# Designing a minibinder for PurS

The target is phosphoribosylformylglycinamidine synthase subunit PurS from Bacteroidota.

Target sequence: MSYTAQVVIMPLKELLDPQGKAVLGGLGNLGLGKINDVRVGKNITLQVDAASKEEAKTIAEEAAKKLLANGVMEYFEVTVL

Starting binder sequence: GKLERLKELAREFERTMNQHASLIKQVQNDDELSEFAKEVKKQQIRDMMVKITKYHKNEMEKVLQ

Co-folded model of the target and the binder:
């Protein structure tokens, strides 16, 4: 069975995100000053052969831990569609 | 004023760079990582430190305009 897994990867909350700061500044220049913070990450889509959604999630989490995310800088969340 | 803003930027830069230096140590000391994985992850941290340096430089330039 093939499942689609989404891996959302974000910078750890305690770390400066310079891309987020640049976007925040740009939004302020456009008059959107009510936005007080911006954090930028990535969403990686995987196609996973597995017997169940639970197995697909486990495989995607292993891929995120081993390669897709840098655990000292980032956290991730996996959703199987 | 400008001087106080420059001091704040300098303190933020030092704090953030120290945080990332500590993360490099954390990766180097992780015995669950292969030497290849250590080098990849440390390079990712160094690349981010470069981006932070550019951000800081740009913020300093804005204050000095």
């Amino acid at each position: 069975m093939s499942y689609t897994a989404q891996v959302v990867i974000m910078p750890l909350k305690e770390l400066l995100d310079p891309q987020g700061k640049a976007v925040l500044g740009g939004l302020g220049n456009l008059g959107l000053g009510k936005i007080n913070d911006v954090r930028v990450g990535k969403n990686i889509t995987l196609q996973v052969d597995a017997a169940s959604k639970e197995e697909a999630k486990t495989i995607a989490e292993e891929a995120a831990k081993k390669l897709l995310a840098n655990g000292v800088m980032e956290y991730f969340e996996v959703t199987v569609l | 004023g400008k001087l106080e803003r420059l001091k704040e930027l300098a303190r933020e830069f030092e704090r953030t760079m120290n945080q990332h230096a500590s993360l490099i140590k954390q990766v180097q000391n992780d015995d669950e990582l292969s030497e290849f994985a250590k080098e990849v992850k440390k390079q990712q941290i160094r690349d981010m430190m470069v981006k932070i340096t550019k951000y800081h430089k740009n913020e300093m330039e804005k204050v000095l305009q």

All structures and binding effects described here are computed predictions, not experimental measurements.

## 1. What does Met48Lys do in the binder's second helix?

The variant is far less likely to bind than the starting design, by the model. Met48 rests against target Pro18 and Met73, whereas with lysine no reliable bound arrangement emerges. Burying a charge between these nonpolar side chains is probably costly.

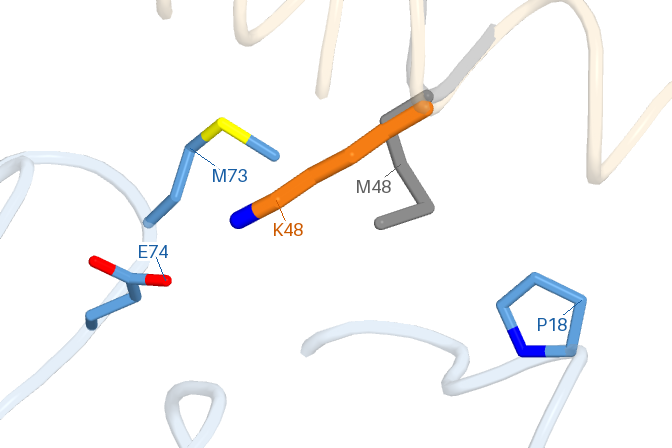
Met48Lys is laid onto the earlier pose near target Pro18, Met73 and Glu74, with the old side chain gray, the new one orange and target residues blue. The close-ups each come from a single predicted structure, whose polar contacts are dashed; the text goes by what most predictions agree on, which may be fewer bonds.

## 2. How does Thr16Met fare in the first helix?

It comes out about level in the prediction, so the starting design stays. Both threonine and methionine lie against target Leu16, while binder Ile52 loses its contact with target Pro18. The longer, more hydrophobic side chain finds no new partner.

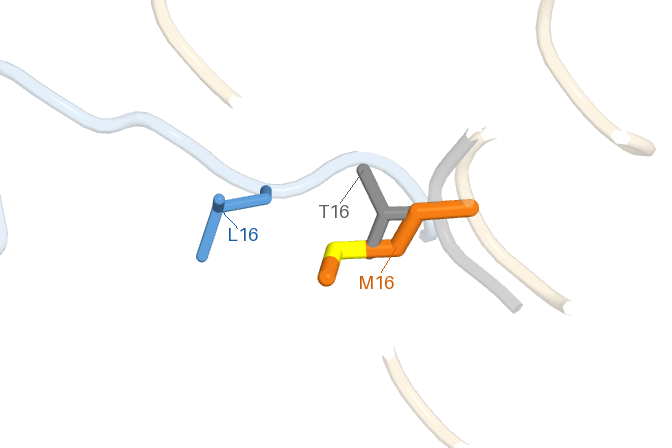
Thr16Met is shown beside target Leu16.

## 3. What follows from Gln44Lys in the second helix?

The predicted effect is strongly negative. Gln44 forms a hydrogen bond with target Asn70, and the lysine variant cannot be placed on the target with confidence. Glutamine's neutral amide can both donate and accept hydrogen bonds, so a longer, charged side chain that only donates may be a poor substitute.

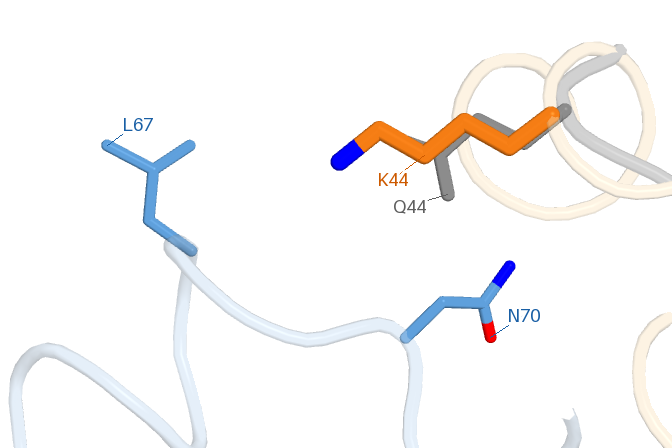
Gln44Lys is overlaid on the earlier pose beside target Leu67 and Asn70.

## 4. What happens with Thr16Met + Lys51Leu, one in each helix?

The pair comes out ahead in the prediction and is carried forward as the best design so far. Met16 keeps the contact with target Leu16, and Leu51 settles against target Pro18, which lysine only grazes. Binder Lys41 gains a hydrogen bond to the backbone of target Lys65, while binder Leu23 and Ile52 lose contact with target Leu15 and Pro18, respectively.

Since Thr16Met alone makes little difference, Lys51Leu appears to supply the gain, at least alongside Met16. Leucine plausibly suits the nonpolar proline ring better than lysine does.

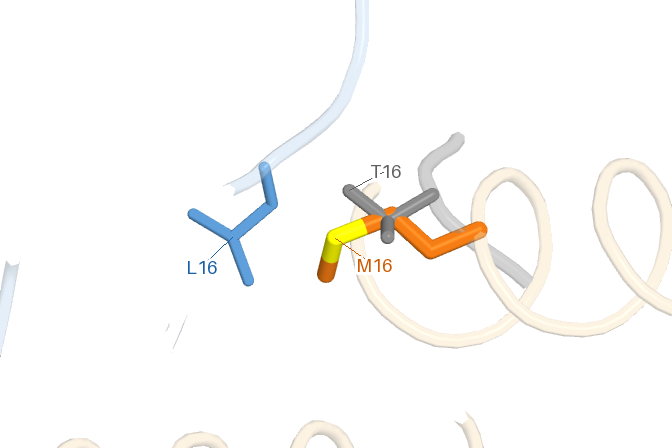
The Thr16Met mutation of this pair is shown with target Leu16.

## 5. Does Glu61Leu, late in the second helix, change anything?

The predicted effect is roughly neutral, and the mutation is not kept. Neither glutamate nor leucine makes lasting contact with the target, so the added hydrophobic surface presumably has nothing there to cover.

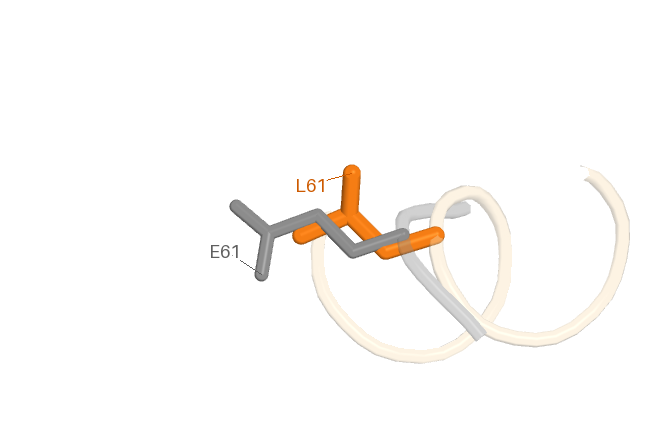
Glu61Leu is shown with no target residue near enough to draw.

## 6. How does the second helix respond to Lys41Pro?

The variant falls far behind the best design so far in the prediction. Lys41 hydrogen-bonds to the backbone of target Lys65 and Ala69 and leans on target Asn70. Proline retains only the bond from the binder's own backbone to Asn70, and renewed contact between binder Leu23 and target Leu15 does not compensate. Proline has no side-chain donor and may also distort the helix.

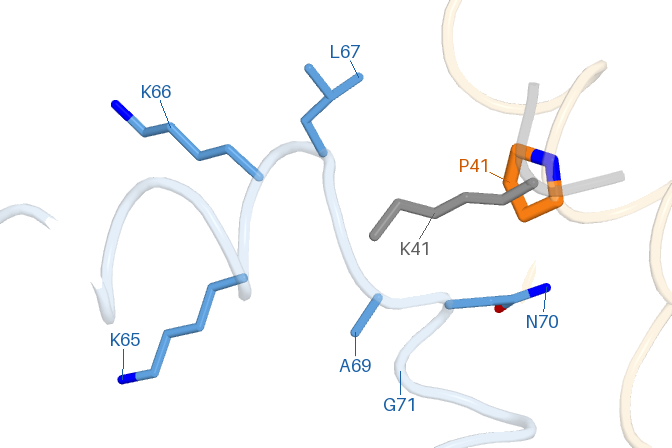
Lys41Pro is shown among target Lys65, Lys66, Leu67, Ala69, Asn70 and Gly71.

## 7. What is the effect of Gln26Phe in the first helix?

This variant is less likely to bind, by the model. Glutamine and phenylalanine both merely brush target Val72, so the contacts do not explain the decline.

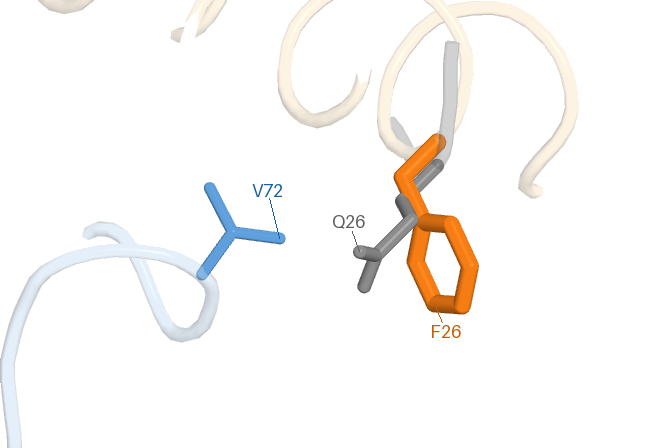
Gln26Phe is shown next to target Val72.

## 8. Where does Leu23Ala, in the first helix, leave the design?

It comes out far behind in the prediction. Alanine still touches target Val72, as leucine does, and binder Gln26 and Lys41 gain contacts with target Val72 and Leu67, respectively. A methyl group fills much less space than leucine's side chain, however, and probably leaves this hydrophobic patch poorly covered.

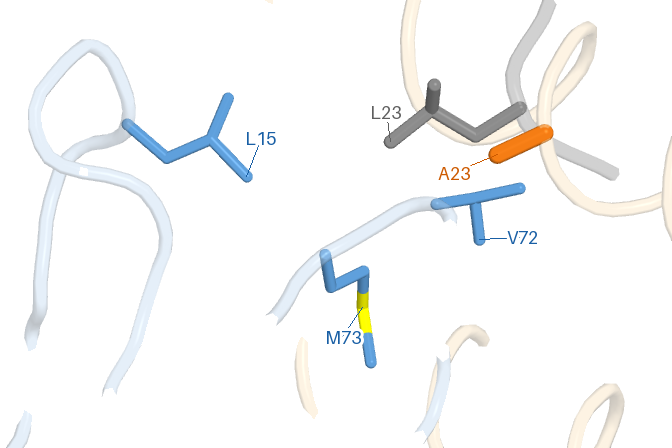
Leu23Ala is shown facing target Leu15, Val72 and Met73.

## 9. What comes of Leu23Tyr + Met48Ala across the two helices?

The predicted effect is negative. Tyr23 keeps leucine's contact with target Val72 and also reaches Met73, while binder Lys41 gains contact with target Leu67. Ala48 still meets target Met73 but gives up Pro18. Uncovering the proline or burying tyrosine's hydroxyl could be responsible, but this variant cannot separate the two mutations.

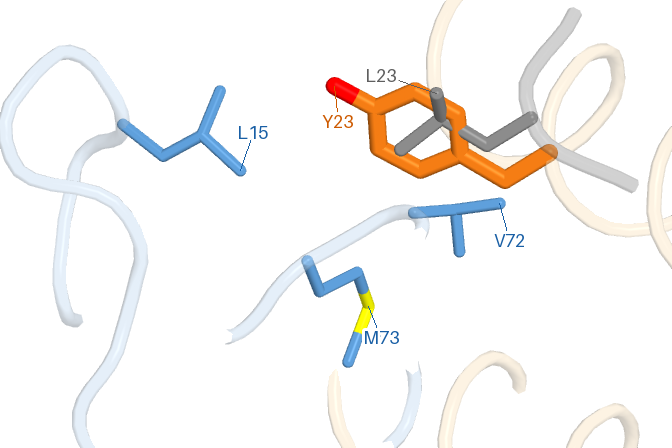
The Leu23Tyr mutation is shown with target Leu15, Val72 and Met73.

## 10. How does Leu23Arg + Leu51Phe compare with the best design so far?

By the model, it is much less likely to bind. Leu23 in the first helix sits against target Val72, and Leu51 in the second against target Pro18. With both replaced, no dependable complex is predicted. Arginine may bring charge into a nonpolar patch, or phenylalanine may crowd the proline, and neither can be singled out.

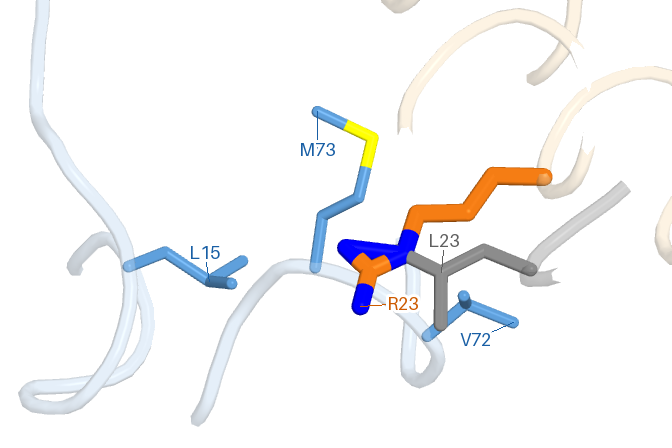
Leu23Arg is superimposed on the earlier pose near target Leu15, Val72 and Met73.

## 11. What does Ile52Lys + Tyr55Pro do in the second helix?

The predicted effect is large and negative. Ile52 contacts target Leu16, and Tyr55 lies against target Leu16 and Lys21, but the variant's position on the target is uncertain. Lysine would put a charge beside a hydrophobic residue, while proline removes an aromatic ring and tends to break helices. Either or both could matter.

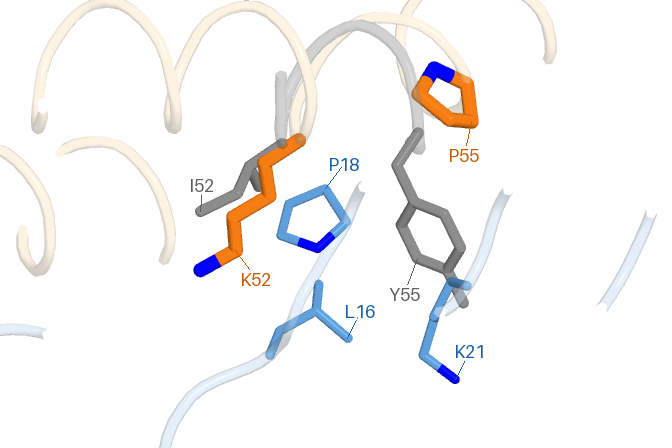
Ile52Lys + Tyr55Pro is laid onto the earlier pose beside target Leu16, Pro18 and Lys21.

## 12. How does Leu23Phe fare in the first helix?

It comes out far ahead in the prediction and joins Thr16Met + Lys51Leu in the best design so far. Where leucine contacts only target Val72, phenylalanine spans Leu15, Val72 and Met73. Binder Gln26 also closes onto target Val72, and binder Lys41 onto target Leu67.

The broad, nonpolar ring seems to fill this hydrophobic patch more completely. The similarly shaped tyrosine in variant 9 carries a hydroxyl and comes with Met48Ala, either of which could account for its different outcome.

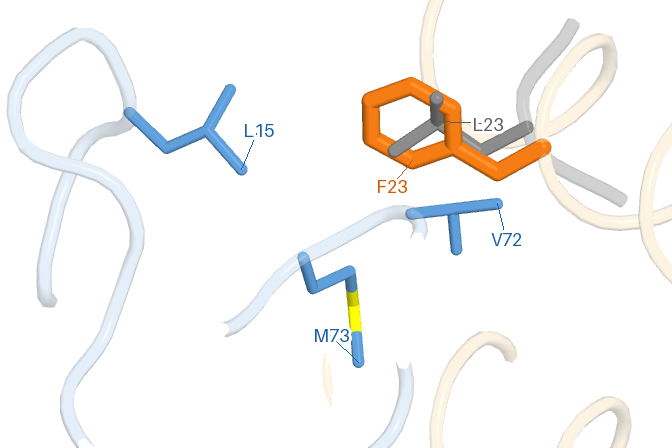
Leu23Phe is shown against target Leu15, Val72 and Met73.

## 13. What happens with Ile45Ser in the second helix?

The model makes this variant far less likely to bind. Ile45 nestles against target Val72 and Met73, which binder Phe23 also touches, and with serine no convincing bound arrangement is found. A small, polar side chain probably leaves a gap in this hydrophobic cluster.

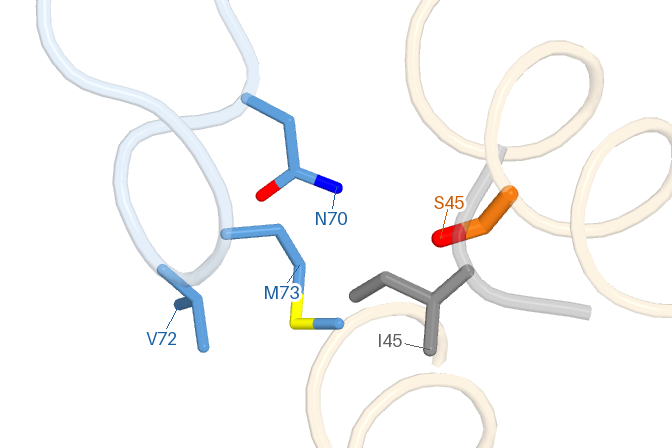
Ile45Ser is overlaid on the earlier pose near target Asn70, Val72 and Met73.

## 14. Does Phe36Met, early in the second helix, make a difference?

The variant is about as likely to bind as before, by the model, and Phe36 stays. Both side chains rest on target Leu67, suggesting that a flexible hydrophobic chain serves here about as well as an aromatic ring.

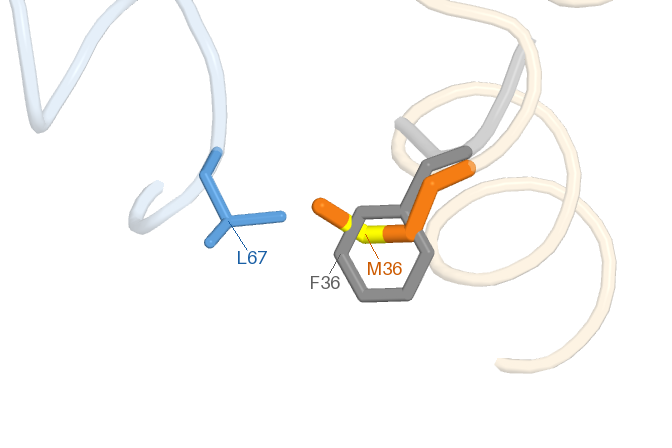
Phe36Met is shown beside target Leu67.

## 15. What follows from Phe23Val in the first helix?

The predicted effect is strongly negative. Phe23 covers target Leu15, Val72 and Met73, whereas the valine variant cannot be reliably positioned. Valine is hydrophobic but short, and less suited to helices. Together with the alanine result, this suggests that the position needs reach as well as nonpolar character.

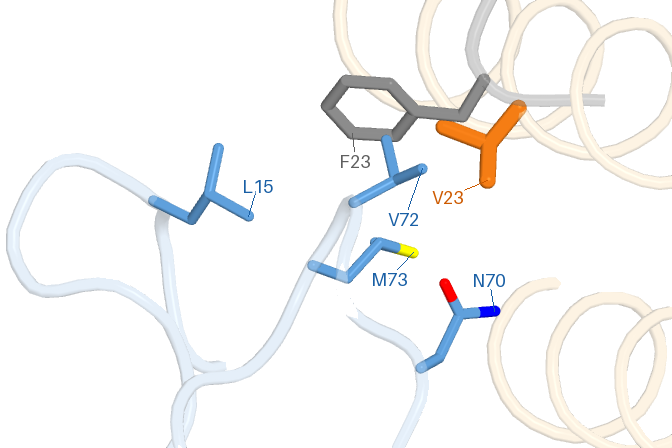
Phe23Val is superimposed on the earlier pose with target Leu15, Asn70, Val72 and Met73.

## 16. What is the effect of Gln19Tyr + Ala37Leu, one in each helix?

The pair comes out far behind in the prediction. Tyr19 presses against target Leu15, which glutamine only skims, while Leu37, like alanine, hardly meets target Lys66 and Leu67. Binder His20 and Ile52 gain contacts with target Met73 and Leu16, respectively.

However, binder Phe36 and Lys41 both lose target Leu67, and Lys41 also loses its hydrogen bond to the backbone of target Lys65. The added bulk may shift the binder away from that region, though neither mutation is tested alone.

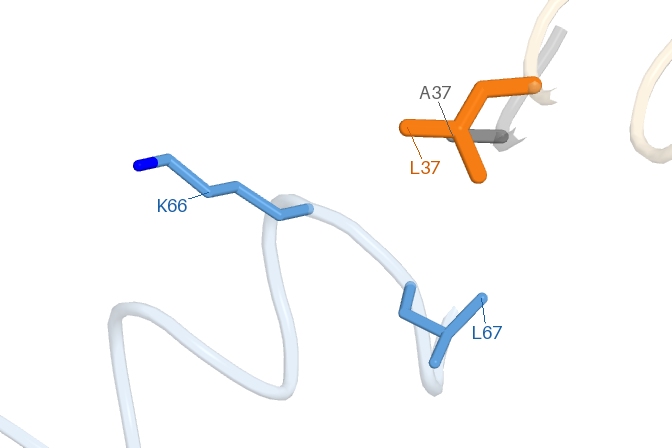
The Ala37Leu mutation is shown near target Lys66 and Leu67.

## The resulting design

The best design overall is variant 12, which carries Thr16Met + Leu23Phe + Lys51Leu. By the model, it is far more likely to bind than the starting design, and its interface is predicted with confidence.

Final binder sequence: GKLERLKELAREFERMMNQHASFIKQVQNDDELSEFAKEVKKQQIRDMMVLITKYHKNEMEKVLQ

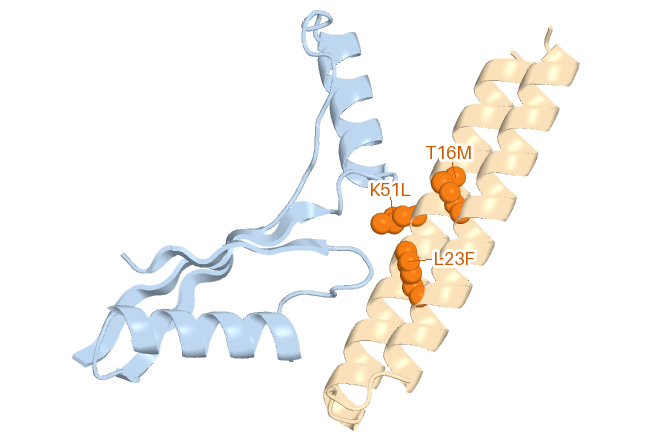
The whole final complex is shown with the target pale blue, the binder pale orange and the side chains that differ from the start as orange spheres.

## What does PurS want from a binder?

The predictions favor hydrophobic cover over target Leu15, Val72 and Met73. Phenylalanine is the best residue tried at binder position 23, with binder Ile45 sharing Val72 and Met73. Binder Met48 links that patch to target Pro18, where leucine is preferred to lysine at binder position 51. Binder Tyr55 covers target Leu16 and Lys21, although its contribution is not isolated.

They also favor specific polar partners: binder Lys41 for hydrogen bonds to the backbone of target Lys65 and Ala69, and the amide of binder Gln44 for target Asn70. There is more freedom at binder position 16 (threonine or methionine), 36 (phenylalanine or methionine) and 61 (glutamate or leucine).

In the binder, the predictions argue against small side chains at 23, serine at 45, lysine at 44 or 48, and proline at 41. Extra bulk is no general remedy, as phenylalanine at 26 and the paired enlargement of 19 and 37 show. It appears to help where it fills a nonpolar patch while leaving the hydrogen bonds intact.